# Fitting an antibody Fv to a Rieske domain surface

The surface this antibody covers is mostly loop, with a little strand, and it mixes acidic side chains with small hydrophobic spots. It belongs to the target, a bacterial Rieske domain-containing protein. All structures and binding effects here are computed, not measured, and may be mistaken.

Target sequence: MEDFVPVKKVSELPPGKMTWVSVEGERVLLANVEGMFYALEDVCGHQRVALSKGSLEGYEVECPLHFARFDVRTGEFMLGPVAEDVPTYDVRVEDDTVYVKREPND

Starting design: VH: QVQLVQSGAEVKKPGASVKVSCKAFGYTFTDYYIHWVRQAPGQGLEWVGWIKASSGNTNYAQKFQGRVTMTRDTSISTAYMELSRLRSDDTAVYYCARSKLRPRRIDIWGQGTMVTVSS VL: DIQMTQSPSSVSASVGDRVTIACRASESVRRDLNWYQQRPGKAPQLLIYAASKLQSGVPSRFSGSGSGTDFTLTINSLQPEDFATYYCQQGFSMPRTFGGGTKLEIK

Predicted structure:
Amino acid sequence: MEDFVPVKKVSELPPGKMTWVSVEGERVLLANVEGMFYALEDVCGHQRVALSKGSLEGYEVECPLHFARFDVRTGEFMLGPVAEDVPTYDVRVEDDTVYVKREPND
Amino acid sequence: QVQLVQSGAEVKKPGASVKVSCKAFGYTFTDYYIHWVRQAPGQGLEWVGWIKASSGNTNYAQKFQGRVTMTRDTSISTAYMELSRLRSDDTAVYYCARSKLRPRRIDIWGQGTMVTVSS
Amino acid sequence: DIQMTQSPSSVSASVGDRVTIACRASESVRRDLNWYQQRPGKAPQLLIYAASKLQSGVPSRFSGSGSGTDFTLTINSLQPEDFATYYCQQGFSMPRTFGGGTKLEIK
């Protein structure tokens, strides 16, 4: 847990919703999909737009600018204008608190 | 040992095409992107584009859009860059190099392939 | 495209000196800034990634700092093998772009 920071209460982000949180001064997208939390770098792999400003449908987040879609579980580009995959962050939930790892996954 | 080994030097005339190969050793090829970066004699580094080895998805710098094609053959862990309608200012060393997603760093570079375009 | 500007374009220094090289991005690249060393006739080699993280096998006399638009590579106590050209590169946005390079020469 030293490598993790608290970012949100579980109750503050209902299933089907996403937001952004700050981790070590960086914007990180946090999504709740059916009670499971997932985190991505909050930048579209196509353009510099904040991915959290788009929409979440199931496990896919859609960039608001050119509608590239990414899987929140893996960061993988799924559909739309060809884009670079989006880095993920490990997420843990303890008690009612959501924690995100300080460093994104490689 | 992780390495990228490129095809040999090419001499081409203006208007021709060149295809450079880049064979990967010592790692899982499909886990990485392959970037192509060129360097004209005495000049700095210029990014040409990348290919995602697993999917074949590509992204090219606007300057090369329409003239460059990047491909790969996962069965032999090899990436290719083809540049068409060559002109003298395409004369450069062409490097392939790999990267992972985060921090999007290019960590291993091939030895470079000199492409000379002259009449 | 995000333009990367390096300064100085060249620097002359002696073994044992401390050298700093600046890199400025035209727009924020957050911390997605990498530094490469290129010795004459050789391919570039990664030194620093994520603005400040040392690549495995790189001597601790190299360090990087900065975020957003302003970044610095510092080489403490120059060694003979450090005379090379150094490039910054942003990994935040497509296309990837490099700085113009800084040639470090022996005085």

Numbering runs sequentially along each chain, without an antibody scheme. Binder residues are labelled heavy or light, and all others belong to the target. Each mutant is built on and compared with the working design, the best so far, and only improvements carry forward.

## Mutant 1: heavy K52T

Heavy Lys52, in CDR-H2, forms a salt bridge with target Asp85. Does predicted binding rise when threonine replaces it?

Result: No, it falls sharply. The mutant cannot be placed reliably on the target, so its contacts are unknown. Short, neutral threonine probably lacks the reach and charge to pair with Asp85.

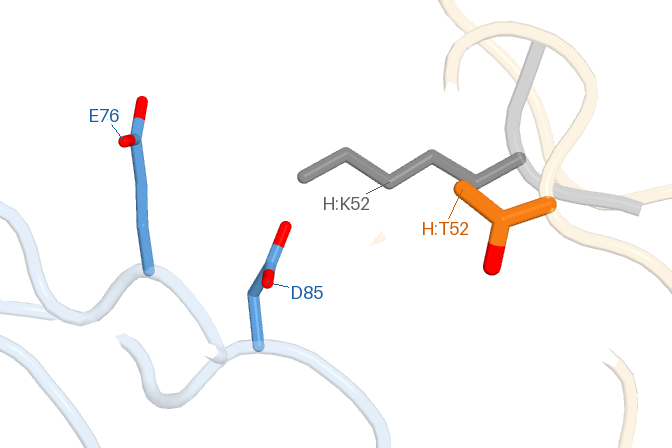
Heavy K52T beside target Glu76 and Asp85, with the old side chain gray, the new one orange and target residues blue. Each close-up shows one of several predicted models, with close polar atoms joined by dashes; a bond that most other predictions lack is treated as absent in the text.

## Mutant 2: heavy P103A

Heavy Pro103, in CDR-H3, grazes target Asp106. Does alanine here enhance predicted affinity over the working design?

Result: Yes, it is enhanced, and the swap is kept. Alanine makes no lasting contact, and light Ser93 leaves Arg48, so the contacts do not explain the gain. Replacing the rigid proline with a small residue may let the loop settle more comfortably.

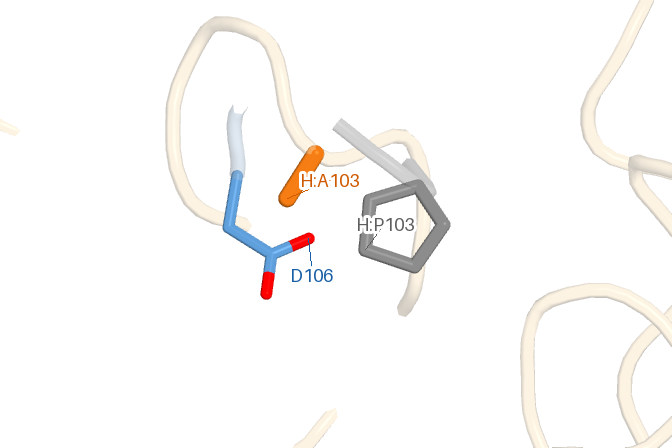
Heavy P103A near target Asp106, with the old binder overlaid on the new pose.

## Mutant 3: heavy R104N

Heavy Arg104, in CDR-H3, forms salt bridges with target Glu41 and Glu84 and rests against Pro87. Is asparagine a gain or a loss for binding, in your view?

Result: Seemingly a large loss, as modelled. Asparagine finds no stable partner. It is likely too short to span these glutamates, and it has no charge to offset theirs.

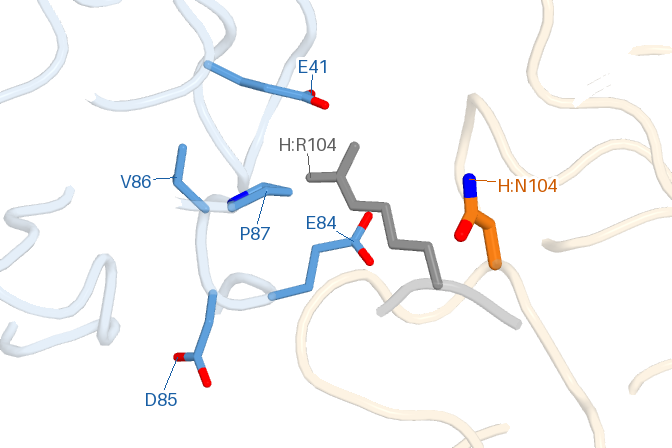
Heavy R104N with target Glu41, Glu84 and Pro87.

## Mutant 4: heavy L101N

Heavy Leu101, in CDR-H3, brushes target Asp85. With asparagine here, does the binder become less sticky?

Result: Yes, it is predicted to be less sticky. Asparagine only skims Pro87, Asn105 and Asp106, while light Met94 gains contact with Glu84. These faint polar touches may not repay the cost of drawing an amide out of water.

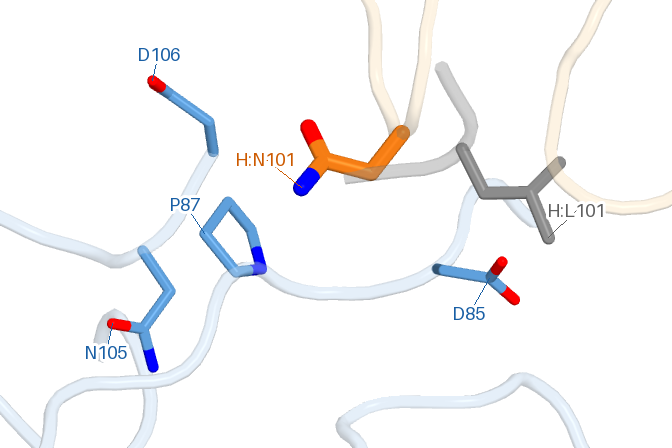
Heavy L101N with target Asp85, Pro87, Asn105 and Asp106.

## Mutant 5: heavy A103K

Heavy Ala103 has no regular partner on the target. Does computed binding rise with lysine in its place?

Result: No, it falls. Lysine lies against Asp106 without forming a salt bridge. This loop position may prefer a small side chain, even with an acidic residue nearby.

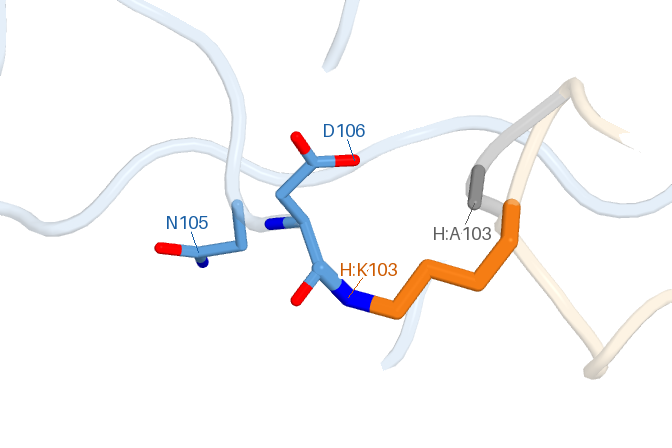
Heavy A103K beside target Asn105 and Asp106.

## Mutant 6: heavy N57Y and light R30G

Heavy Asn57, in CDR-H2, rests on target Val82. Light Arg30, in CDR-L1, lightly touches Glu26, Arg27, Glu41 and Val43. Do tyrosine and glycine, respectively, enhance affinity?

Result: No, predicted affinity is diminished. Tyrosine reaches Phe77 as well as Val82, while glycine holds no contact. This pair alone cannot show which swap is responsible.

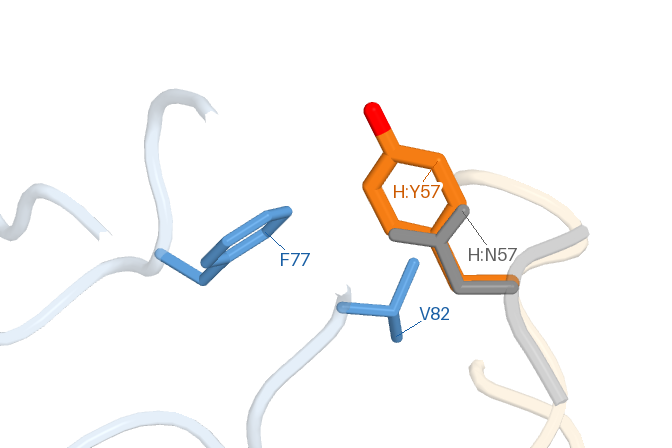
Heavy N57Y with target Phe77 and Val82.

## Mutant 7: heavy N57I

Heavy Asn57, the neighbor of target Val82, now becomes isoleucine. Would you call this a gain or a loss?

Result: Seemingly a loss in predicted binding. Isoleucine meets Phe77 and Val82, and light Ile2 and light Ser93 settle against Arg48. The added packing leaves the decline unexplained, though a small polar residue may suit this loop better.

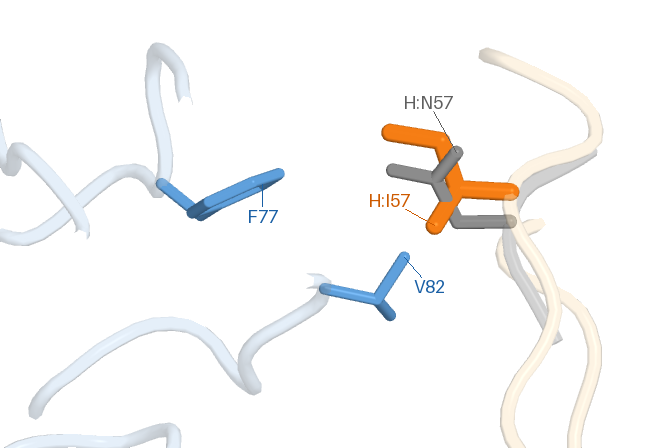
Heavy N57I with target Phe77 and Val82.

## Mutant 8: light R30G

Light Arg30 sits loosely against target Glu26, Arg27, Glu41 and Val43. With glycine here as the only swap, is the binder less sticky?

Result: Yes, less sticky in the prediction. Glycine just grazes Glu26, and heavy Arg104 loses its salt bridge to Glu84. Light Arg30 may supply useful positive charge and help position the binder, despite its loose contacts.

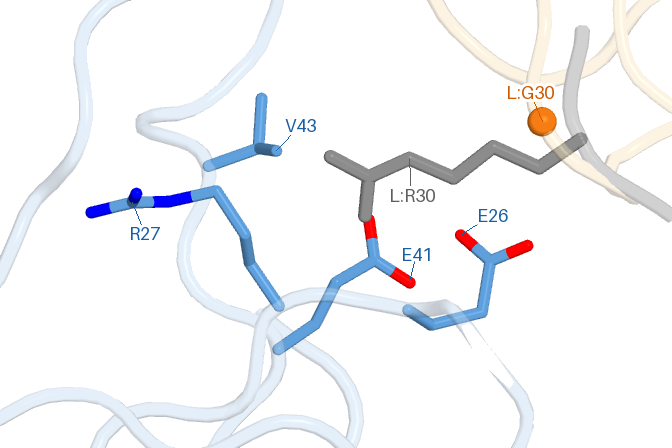
Light R30G with target Glu26, Arg27, Glu41 and Val43.

## Mutant 9: heavy L101N and heavy R102P

In CDR-H3, heavy Leu101 brushes target Asp85 and heavy Arg102 leans on Pro87. Does binding rise when they become asparagine and proline?

Result: No, modelled binding falls. Asparagine now sits against Pro87 and the new proline against Glu84, but Glu84 loses its packing with heavy Tyr33 and its salt bridge with heavy Arg104. Together the swaps seem to disturb the grip on this glutamate.

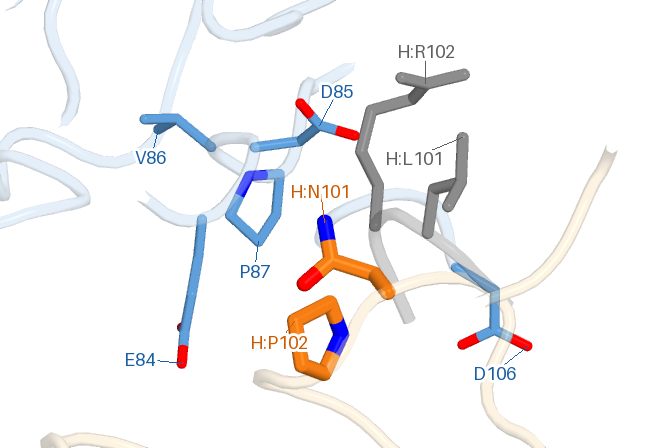
Heavy L101N and R102P near target Glu84, Asp85 and Pro87, with the old binder overlaid on the new pose.

## Mutant 10: light R96L

Light Arg96, in CDR-L3, forms a salt bridge with target Glu84. Does leucine enhance affinity over the working design?

Result: No, computed affinity is greatly diminished. Leucine makes no dependable contact, although the backbone of heavy Ala103 gains a hydrogen bond to Glu84. That neutral bond is probably a poor substitute for a charged partner.

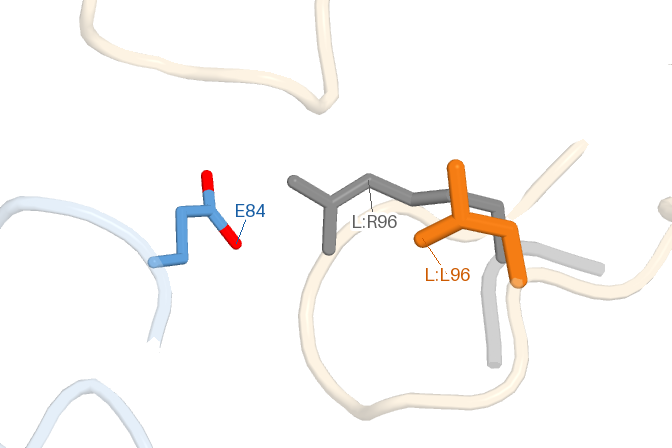
Light R96L beside target Glu84.

## Mutant 11: heavy Y33K and light Y49N

Heavy Tyr33, in CDR-H1, lies against target Glu84 and hydrogen-bonds to the Asp85 backbone. Light Tyr49, in the framework, has no consistent contact. Are lysine and asparagine, respectively, a gain or a loss?

Result: The prediction points to a loss. Lysine forms a salt bridge with Glu84, asparagine stays unengaged, and light Ser93 meets Arg48. The new charge may not make up for the ring and its hydrogen bond, but the framework swap could also be responsible.

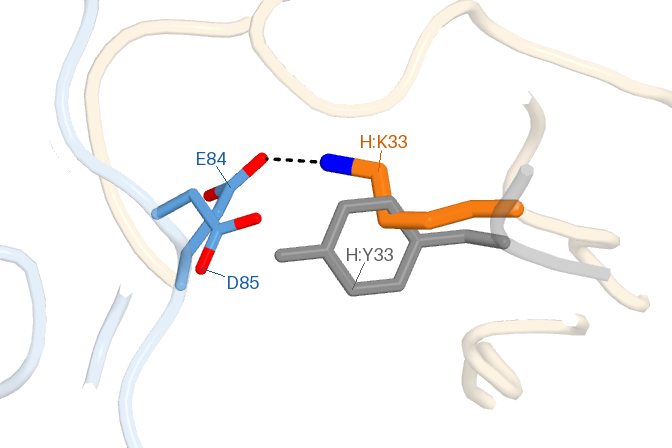
Heavy Y33K with target Glu84 and Asp85.

## Mutant 12: heavy S99Q

Heavy Ser99, in CDR-H3, makes no lasting contact with the target. With glutamine here, does the binder become less sticky?

Result: No, it is predicted to become stickier, and the swap joins the working design. Glutamine hydrogen-bonds to Glu84. Its extra length probably closes a gap that serine could not cross.

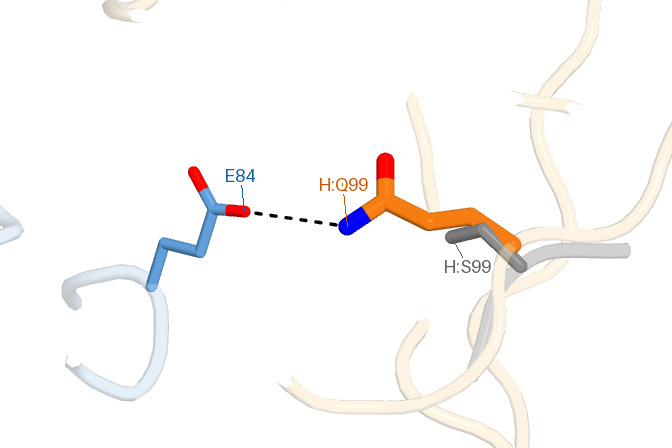
Heavy S99Q beside target Glu84.

## Mutant 13: heavy T58I

Heavy Thr58, in CDR-H2, has only glancing contact with target Val82. Does binding rise with isoleucine?

Result: No, predicted binding stays about flat, so threonine remains. Isoleucine touches Val82 just as faintly, suggesting that this side chain contributes little to the interface.

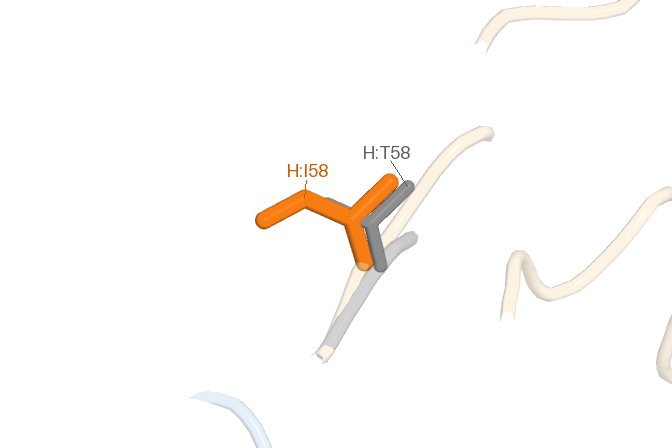
Heavy T58I, with no target residue near enough to draw.

## Mutant 14: heavy L101R and heavy R102L

Heavy Leu101 grazes target Asp85, while heavy Arg102 lies along Asp85, Val86 and Pro87. Does exchanging their side chains enhance affinity?

Result: Yes, modelled affinity is enhanced, and both swaps are kept. Heavy Arg101 presses against Asp85, forms a salt bridge with it and hydrogen-bonds to the Thr74 backbone. Heavy Leu102 covers Asp85 and Pro87, and heavy Trp50 gains packing with Val82 and Ala83. The exchange seems to match charge to carboxylate and hydrocarbon to proline ring, though neither swap can be credited alone.

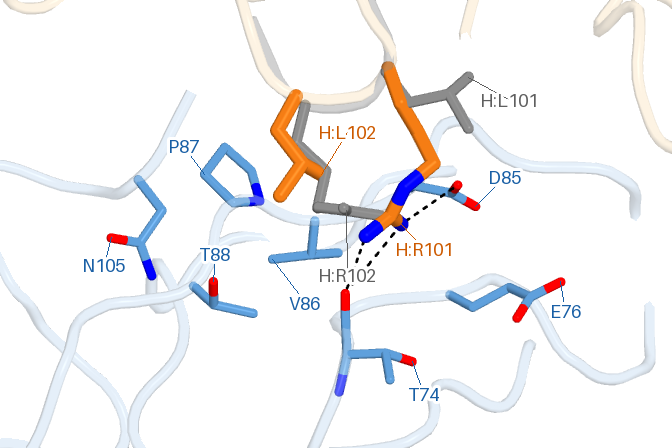
Heavy L101R and R102L with target Thr74, Asp85, Val86 and Pro87.

## Mutant 15: heavy R104N

In the revised loop, heavy Arg104 still pairs with target Glu41 and Glu84, and lies against Glu84 and Pro87. Is asparagine a gain or a loss in this setting?

Result: Seemingly a large predicted loss again. Asparagine only skims those residues. Light Arg31 takes over the Glu26 salt bridge from light Arg30, which ends up near the like-charged Arg27. The improved loop apparently still needs this long, positive side chain.

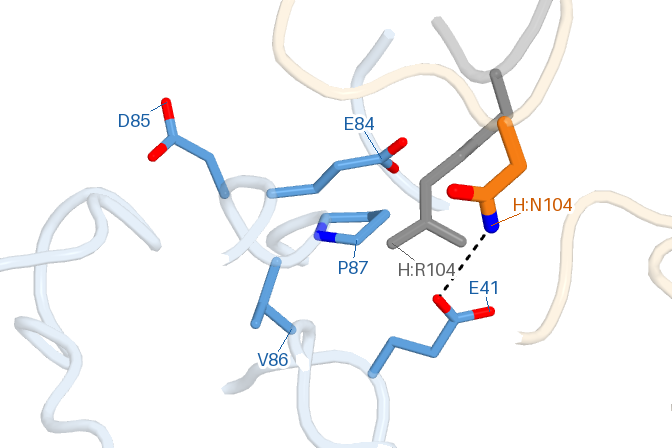
Heavy R104N among target Glu41, Glu84, Asp85 and Pro87.

## Mutant 16: heavy L102G

Heavy Leu102 rests on target Asp85 and Pro87. Does trimming it to glycine make the binder less sticky?

Result: Yes, less sticky as computed. Glycine merely brushes Asp85, Pro87 and Asn105. Heavy Tyr33 gains a hydrogen bond to Asp85, but heavy Arg101 loses its hold on Thr74 and Asp85. Leucine may therefore brace its neighbor as well as fill space.

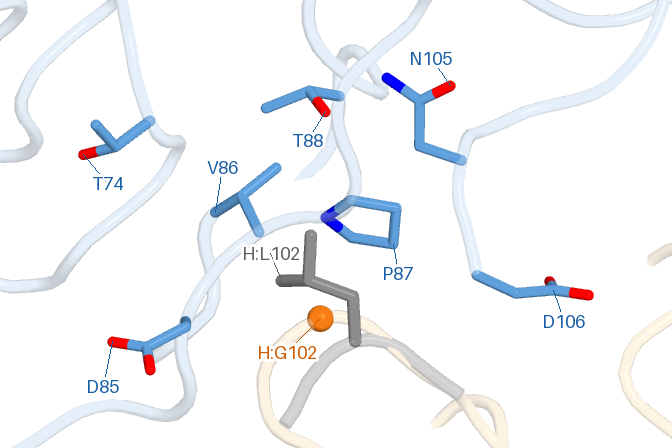
Heavy L102G with target Thr74, Asp85, Pro87 and Asn105.

## Mutant 17: heavy A103Y

Heavy Ala103 now lightly touches target Asp106. Does binding rise when it becomes tyrosine?

Result: No, predicted binding falls steeply. Tyrosine hydrogen-bonds to target Glu103 and leans on target Pro104. Heavy Leu102 shifts from Asp85 and Pro87 to Pro104 and Asp106, heavy Arg104 leaves Pro87, and heavy Lys100 gains a salt bridge to Asp106. The bulky ring appears to pull the loop from its seat, consistent with a preference for a small residue here.

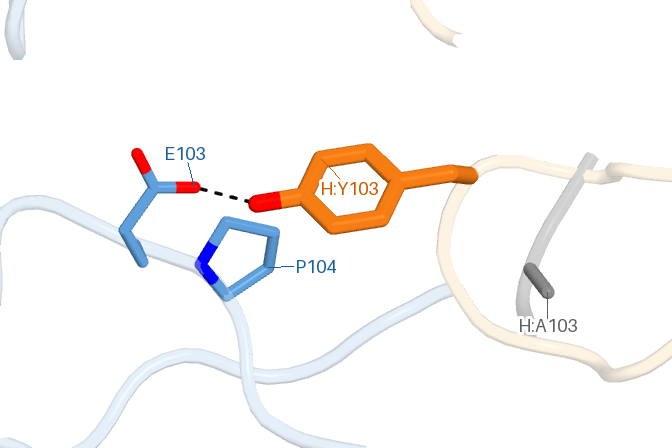
Heavy A103Y with target Glu103 and Pro104, with the old binder overlaid on the new pose.

## Mutant 18: heavy I106F and light S93D

Heavy Ile106, in CDR-H3, has no stable target contact, and light Ser93, in CDR-L3, rests against target Arg48. Do phenylalanine and aspartate, respectively, enhance affinity?

Result: No, predicted affinity is comparable, and neither swap is kept. Phenylalanine remains unengaged, while aspartate grazes Gly45 and His46 without pairing with Arg48. Both positions may be tolerant, or their effects may cancel.

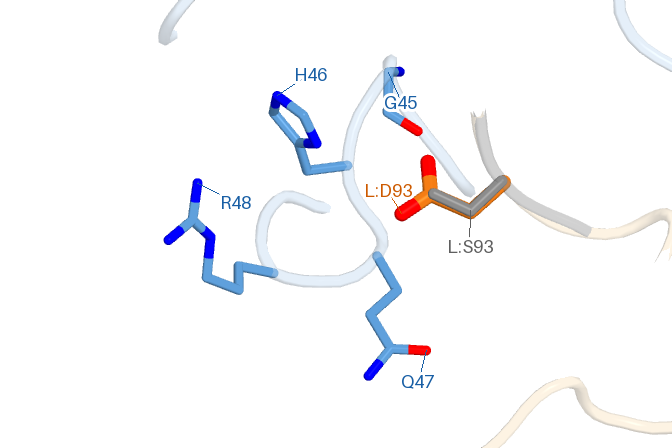
Light S93D with target Gly45, His46, Gln47 and Arg48.

## The final design

The best design is mutant 14, which carries heavy S99Q, L101R, R102L and P103A, all in CDR-H3. Its predicted binding is far better than that of the starting design, and its interface is modelled with confidence.

Final design: VH: QVQLVQSGAEVKKPGASVKVSCKAFGYTFTDYYIHWVRQAPGQGLEWVGWIKASSGNTNYAQKFQGRVTMTRDTSISTAYMELSRLRSDDTAVYYCARQKRLARRIDIWGQGTMVTVSS VL: DIQMTQSPSSVSASVGDRVTIACRASESVRRDLNWYQQRPGKAPQLLIYAASKLQSGVPSRFSGSGSGTDFTLTINSLQPEDFATYYCQQGFSMPRTFGGGTKLEIK

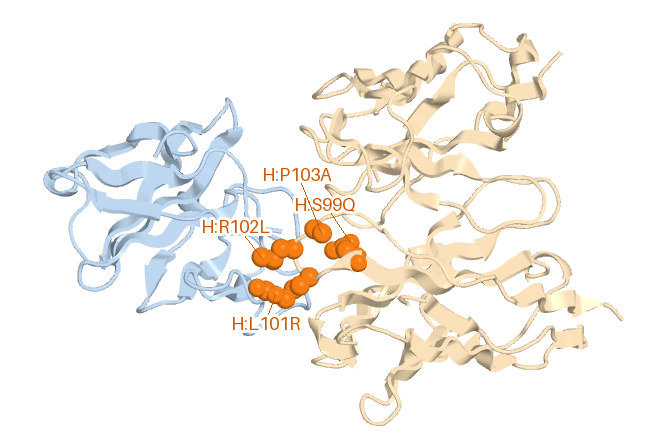
The whole final complex, with the target pale blue, the binder pale orange and side chains changed from the start shown as orange spheres.

## What this target wants

The predictions favor long, positive side chains aimed at target Glu41, Glu84 and Asp85. Heavy Lys52, heavy Arg104 and light Arg96 carry the interface, and each shorter, neutral replacement tried brings a large predicted loss. Around Glu84, heavy Gln99 adds a useful hydrogen bond, and heavy Tyr33 and heavy Trp50 provide aromatic packing.

Within CDR-H3, the favored arrangement is arginine at heavy 101 facing Asp85, leucine at heavy 102 against Pro87, and a small alanine at heavy 103. Elsewhere, the predictions favor retaining polar heavy Asn57 and positive light Arg30.

They argue against asparagine at heavy 101, glycine at heavy 102, bulk at heavy 103 and a hydrophobic isoleucine at heavy 57. An added contact is not enough by itself: it seems most useful when it reinforces the hold on Glu84 and Asp85 without displacing the loop.